# Mutating a nanobody against an Aerococcus flavoprotein

The starting design is a 119-residue nanobody (VHH) modelled against a helical patch on its target, an electron transfer flavoprotein alpha subunit C-terminal domain-containing protein from Aerococcus. Nothing here is measured: the structures are computed, and every effect on binding is a judgment drawn from how a model rates the interface.

Target sequence, possibly one domain of the protein: MERIPGEPQTNQITEVDKVVAVGRGMKMQDNLVHTEKVADLLGAKVGATRPLAENGWYTHDEQIGQSGVTIQPQLLLNFGIAGAIQYTVGMNQAKFVFSVNKDPKAAIFKESDVGYVGDAVAFAKALVKQIESK

Starting nanobody: EVQLLESGGGLVQPGGSLRLSCAASGRTFSDLFMAWFRQAPGKERELVSEIIKRGFTNYADSVKGRFTISRDNSKNTLYLQMNSLKPEDTAVYYCNAQALLIPEYAEYWGQGTLVTVSS

The predicted pose of the binder on its target:
């Protein structure tokens, strides 16, 4: 199918190669500035767990999991997501999964190719700074 | 290219209020990450507050509860409402805009507006 000149890129997280997903470990709405910047710098779209969608911070089309959408990106970065089954059934087809969670026992690490045990907000801040400095 | 022009600075007593404005021109305002920075004499420029295209906001700890960032996309204008001003808020305040999505990867600064809080 021929692309119409000037038509914008797809906006849905189900249709993109890269997704940044956020959960309760981001703590407050203010901190989501950092993961939005990470997403733009990487050319990714942002998705969220159900609690963040229910808070009105993200839409239903951005909610990943059993009661939301299912994604299969080439790259998924999880920030502050515990990895309950209701979430992981929505992302377990992702090709490469990197996850940041402060709890070394977080279930998300079982669904991840690479894990970092640490504060998700601090990691997002550092990642923005590192990418901007290149 | 984006051009940024700040206004609304001035001299104010401690406990007073000011509202800064930053008029943006040159491209679509709504796609930008917008921020206020400030620089006091002899100090490094520091982030005061930022607002992103989705509408999320962030504040430096020193201004939380006193300052409110907002934007009006129809007027291409960023605002900073500053209440309960303190002498340590004295600084030149700069408007900042970032386009982070490639190929529009760019950063813009205004010329600054002076805020002086003195008894």
């Amino acid at each position: 199918m021929e692309r119409i000149p000037g038509e914008p890129q797809t906006n849905q997280i189900t249709e993109v190669d890269k997704v940044v997903a956020v959960g309760r470990g981001m703590k407050m709405q203010d901190n989501l500035v950092h993961t939005e910047k990470v997403a733009d710098l990487l050319g990714a779209k942002v998705g969220a767990t159900r609690p963040l969608a229910e808070n009105g911070w993200y839409t239903h089309d951005e909610q990943i999991g059993q009661s939301g959408v299912t994604i299969q990106p080439q790259l998924l970065l999880n920030f502050g997501i515990a990895g309950a089954i209701q979430y992981t059934v929505g992302m377990n087809q992702a090709k490469f999964v990197f996850s940041v969670n402060k709890d070394p026992k977080a279930a998300i690490f079982k669904e991840s190719d690479v894990g970092y045990v640490g504060d998700a907000v601090a990691f997002a801040k550092a990642l923005v700074k590192q990418i901007e400095s290149k | 290219e984006v051009q940024l022009l700040e206004s609304g600075g001035g001299l104010v007593q401690p406990g007073g209020s000011l509202r800064l404005s930053c008029a943006a021109s040159g491209r679509t305002f709504s796609d930008l990450f917008m921020a206020w920075f400030r620089q006091a004499p002899g100090k490094e420029r520091e982030l005061v507050s930022e607002i992103i295209k989705r509408g999320f906001t962030n504040y430096a700890d020193s201004v939380k509860g006193r300052f409110t960032i907002s934007r009006d996309n129809s007027k291409n204008t960023l605002y900073l409402q500053m209440n309960s001003l303190k002498p340590e808020d004295t600084a030149v305040y700069y408007c900042n805009a970032q386009a982070l999505l490639i190929p529009e990867y760019a950063e813009y600064w205004g010329q600054g507006t002076l805020v002086t809080v003195s008894s």

Residues are numbered sequentially along each chain, without an antibody numbering scheme. The nanobody's CDR2 supplies much of the contact. Its E50, K53 and R54 form salt bridges with the target's K37, D40 and E36/E62, respectively. Its I52 rests on target V33 and E36, and its F56 lies among target Q29, L32, E36, W57 and Y58. From CDR1, F33 covers target E36, K37 and D40. From CDR3, L100 and Y105 meet target L41, with L100 also touching K37.

Each mutant is built on and compared with the baseline, meaning the best design so far.

1. F56I, in CDR2, is predicted to bind far worse. The nanobody's phenylalanine fits between target L32, W57, Y58 and their neighbours, whereas the isoleucine mutant has no reliable modelled placement. Isoleucine is hydrophobic too, but it is shorter and branches near the backbone, so it probably cannot fill the space of a flat ring.

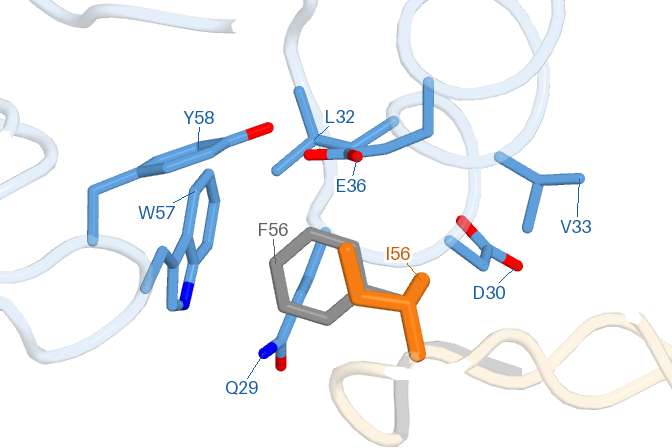
F56I beside target Q29, L32, V33, E36, W57 and Y58, with the old side chain gray, the new one orange and target residues blue. Dashes in these pictures mark polar contacts in a single prediction; some don't hold up in repeat predictions, and the text doesn't count them.

2. I52R, K53S and Y105R together underperform by a wide margin in silico, and the model cannot settle on how the mutant sits. In the baseline, I52 touches target V33 and E36, K53 pairs with target D40, and Y105 leans on target L41. Putting charges at hydrophobic contacts and removing a salt bridge could each be costly, but their effects cannot be separated here.

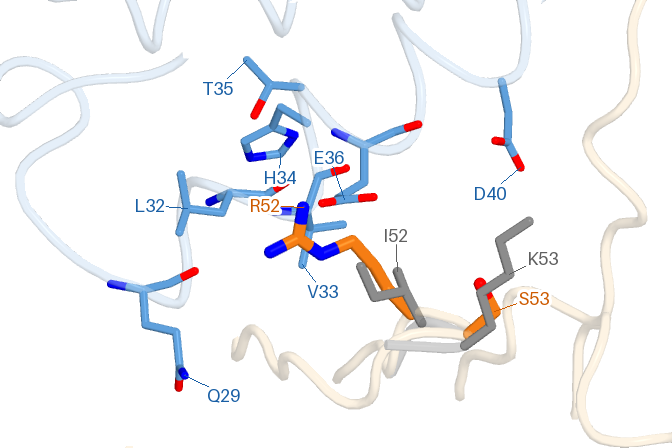
I52R and K53S overlaid on the earlier design's pose, near target V33, E36 and D40.

3. F56H is predicted to be strongly deleterious. No dependable pose emerges to replace the phenylalanine's contacts around target L32, W57 and Y58. Histidine keeps a flat ring, but a smaller and more polar one, which suggests that aromatic character alone is not enough at this site.

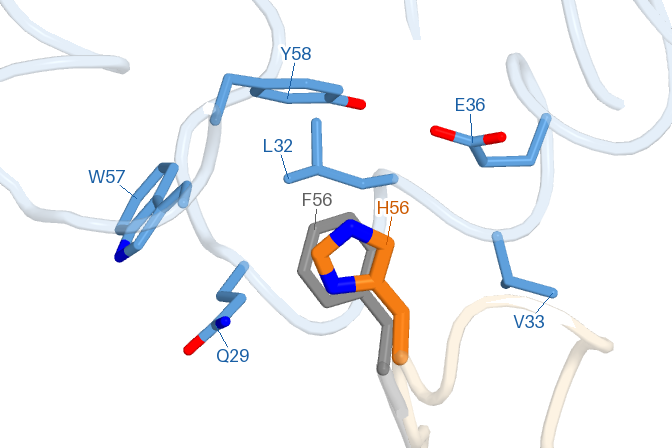
F56H with target Q29, L32, V33, E36, W57 and Y58.

4. T57Y, also in CDR2, is predicted to bind much worse. The nanobody's threonine only grazes target D30 and V33, and with tyrosine the placement of the whole nanobody becomes uncertain. Such light contacts do not explain the loss, though a bulky ring might crowd the interface or disturb the loop carrying F56.

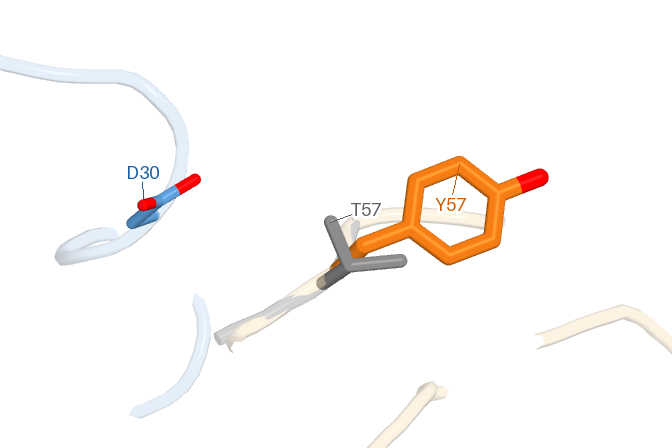
T57Y next to target D30.

5. With Y105W, in CDR3, the design underperforms badly in silico. The tyrosine rests against target L41, while the tryptophan mutant yields no trustworthy arrangement. A larger ring offers more hydrophobic surface, but it may not fit the room available here.

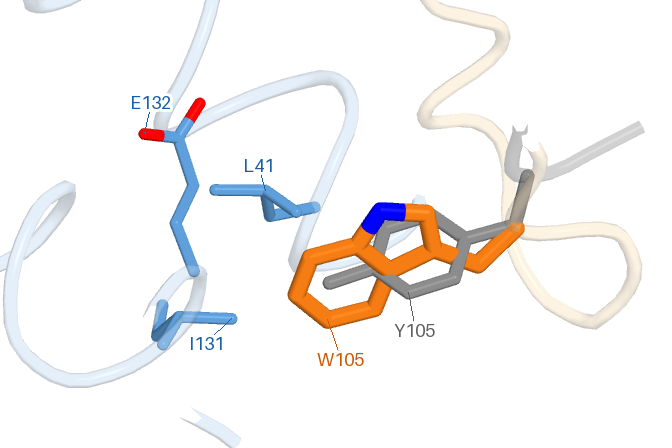
Y105W near target L41, I131 and E132.

6. F33S, M34T and A99G are jointly predicted to be highly deleterious, leaving the model unsure where the nanobody belongs. Of the original residues, only F33 contacts the target consistently, across E36, K37 and D40. Serine would cover little of that surface, while the other mutations might alter the nanobody's core or loosen CDR3. None can be singled out, and the starting design is still the baseline.

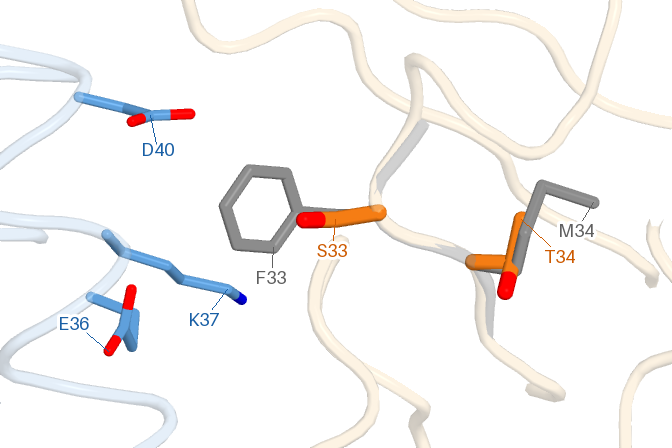
F33S and M34T overlaid on the earlier design's pose, with target E36, K37 and D40.

7. A99N, in CDR3, is predicted to bind better. Neither alanine nor asparagine makes a persistent contact with the target, so the interface offers no direct explanation. Asparagine may help shape the loop that presents L100. The mutation is carried forward in the new baseline.

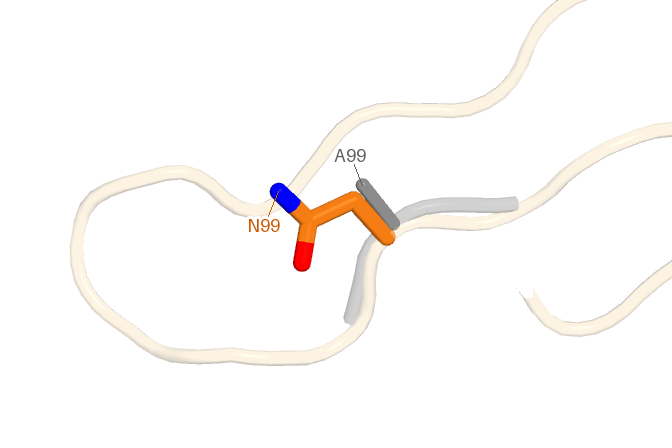
A99N, with no target residue close enough to be drawn.

8. F33L, in CDR1, underperforms in silico. The phenylalanine spans target E36, K37 and D40, but leucine reaches only K37. Charged residues have hydrocarbon stems against which a ring can lie, and the smaller leucine apparently covers them less well in this setting. The baseline keeps F33.

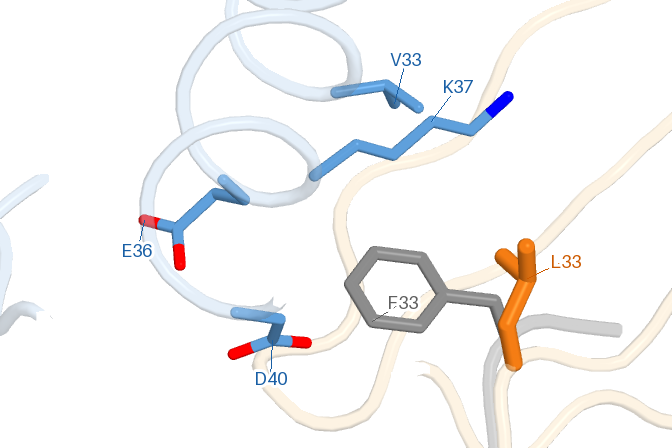
F33L facing target V33, E36, K37 and D40.

9. F33L, I52T and Q98R together outperform the baseline in silico. L33 again touches only target K37. T52 keeps the isoleucine's contacts with target V33 and E36 and adds a hydrogen bond to E36. In CDR3, R98 replaces the glutamine's hydrogen bond to target E132 with a salt bridge, although it also comes near the like-charged target K37.

Elsewhere, the nanobody's N58 meets target V33, its L100 reaches target D40, and its R54 trades the salt bridge with target E36 for a backbone hydrogen bond. Since F33L alone is predicted to be deleterious, the gain probably comes from I52T, Q98R or the way the mutations work together. All three enter the baseline.

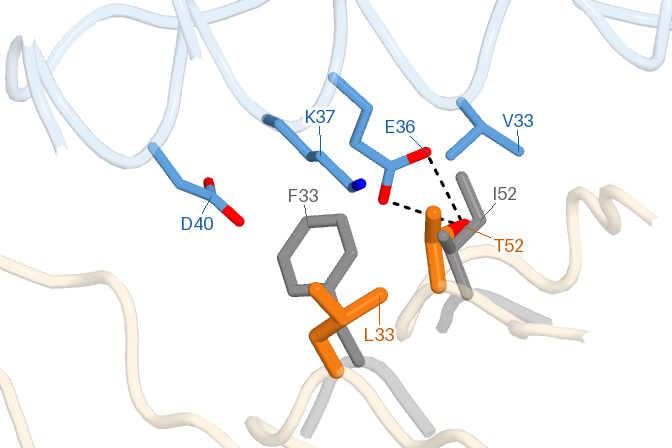
F33L and I52T with target V33, E36, K37 and D40.

10. L101A, in CDR3, is predicted to be beneficial. The leucine presses against target D40, whereas alanine only brushes it. Meanwhile, the nanobody's R54 regains its salt bridge to target E36 in place of the backbone hydrogen bond, and its F56 gains contact with E36. Removing a greasy side chain from beside a carboxylate may let CDR2 settle more favorably. A101 joins the baseline.

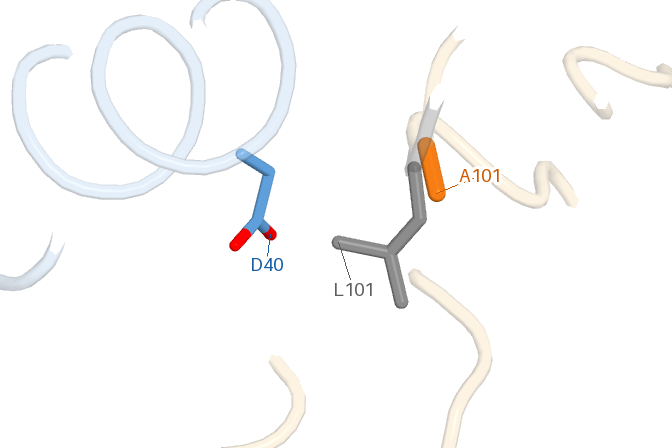
L101A beside target D40.

11. F56W is predicted to bind worse. Tryptophan keeps the contacts with target Q29, L32 and W57 and picks up V33, but loses E36 and Y58. The nanobody's R54 also exchanges its salt bridge to target E36 for a backbone hydrogen bond. The larger ring seems to sit differently, at some cost to its neighbour.

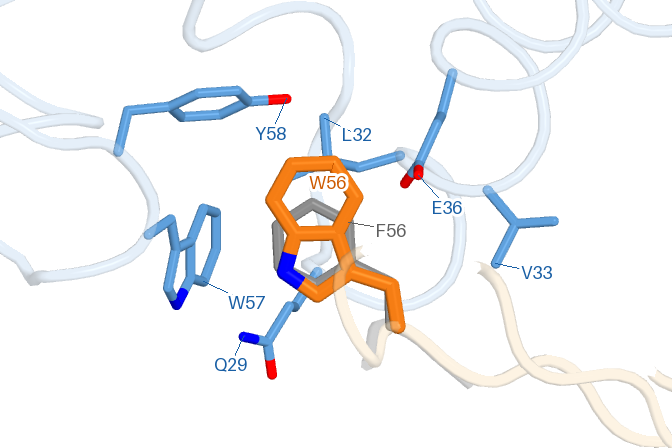
F56W among target Q29, L32, V33, E36, W57 and Y58.

12. K53N, in CDR2, underperforms in silico. Lysine forms a salt bridge with target D40, while the shorter, neutral asparagine has no lasting contact with the target. The hydrogen bond that the baseline's Y105 makes to target E132 disappears as well. Both reach and positive charge appear useful at position 53.

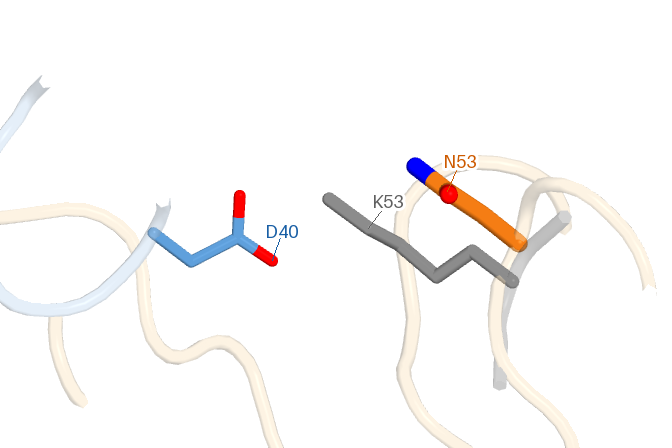
K53N opposite target D40.

13. F29V, A101I and I102V in combination are predicted to bind far worse. The nanobody's position 29, in CDR1, stays clear of the target with either residue. I101 restores close contact with target D40, and V102 skims target D40 and L41, where isoleucine skimmed only L41. In CDR2, R54 loses its packing and salt bridge with target E36, gaining a backbone hydrogen bond instead, and F56 loses touch with E36. This resembles a reversal of the L101A changes, so bulk at 101 is a suspect, but F29V could also destabilize CDR1 and I102V may contribute.

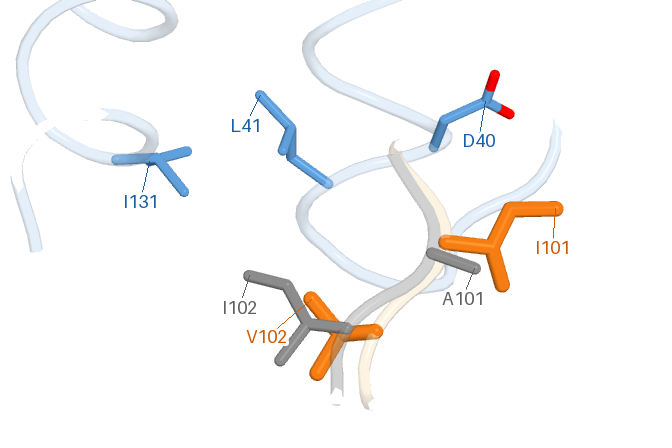
A101I and I102V near target D40, L41 and I131.

14. F29V, R98Q and A101I are predicted to be severely deleterious as a set, and no credible pose is found. Glutamine cannot keep the salt bridge from R98 to target E132, and isoleucine adds bulk where A101 lightly meets target D40. F29 has no regular target contact to lose. Because the previous mutant also carries F29V and A101I, the loss cannot be assigned to R98Q alone.

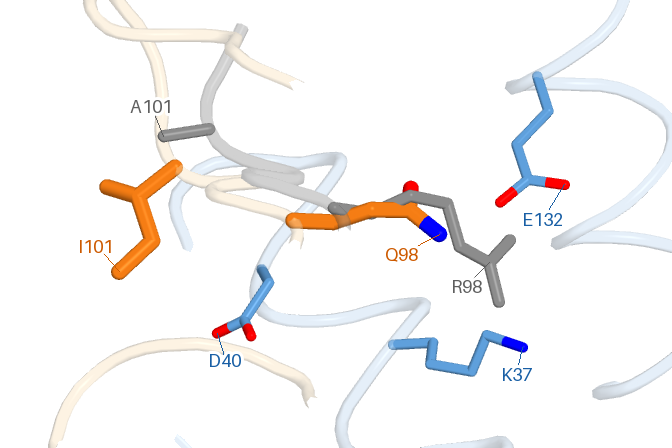
R98Q and A101I with target K37, D40 and E132.

15. F56Y underperforms the baseline in silico. Tyrosine retains contact with target Q29, L32 and E36 and forms a hydrogen bond to the backbone of target W57, but no longer packs against W57 or Y58. The new polar bond apparently does not repay the lost aromatic packing.

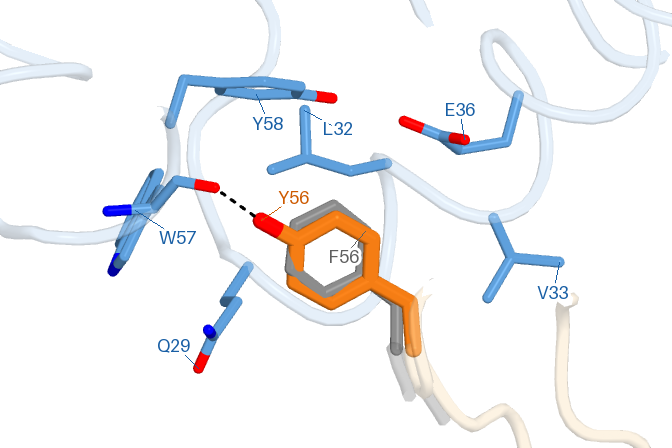
F56Y with target Q29, L32, V33, E36, W57 and Y58.

16. R98Y is predicted to bind much worse. Tyrosine removes the like-charge approach to target K37, but makes only glancing contact with target E132, where arginine forms a salt bridge. The nanobody's Y105 also loses its hydrogen bond to E132. Pairing with this glutamate seems to be worth more than avoiding the nearby lysine.

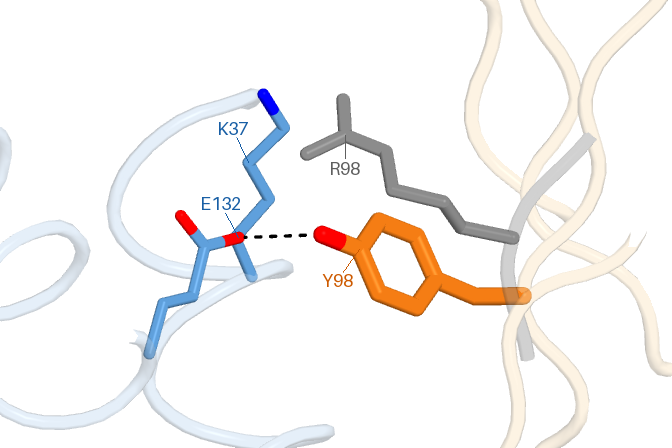
R98Y near target K37 and E132.

The best design overall is mutant 10, which carries F33L, I52T, Q98R, A99N and L101A. It is predicted to bind far better than the starting design, and its interface is modelled with confidence.

Final nanobody: EVQLLESGGGLVQPGGSLRLSCAASGRTFSDLLMAWFRQAPGKERELVSEITKRGFTNYADSVKGRFTISRDNSKNTLYLQMNSLKPEDTAVYYCNARNLAIPEYAEYWGQGTLVTVSS

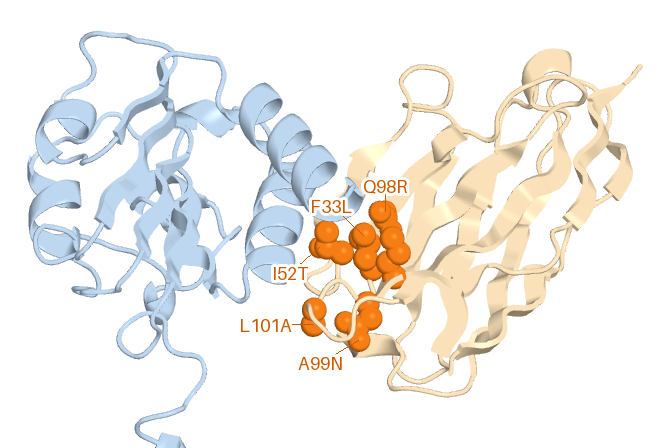
The whole final complex, with the target pale blue, the nanobody pale orange and the side chains that differ from the start as orange spheres.

For this target, the predictions favor a binder that combines a closely fitted hydrophobic ring with complementary charges. Phenylalanine at nanobody position 56 suits the site around target L32, W57 and Y58 better than any smaller, larger or more polar replacement tried. Long, positive side chains at 53 and 98 pair with target D40 and E132, and a neutral substitution at either is predicted to bind worse. The nanobody's E50 and R54, never mutated here, complete the pattern against target K37 and E36/E62, while its L100 and Y105 cover target L41.

The predictions also favor a small residue at nanobody position 101 and asparagine at 99, whose role appears indirect. Threonine at 52 and leucine at 33 are supported only in combination with R98. They argue against tyrosine at 57 and tryptophan at 105, and against giving up aromatic packing or a salt bridge merely to gain a hydrogen bond or escape a like charge.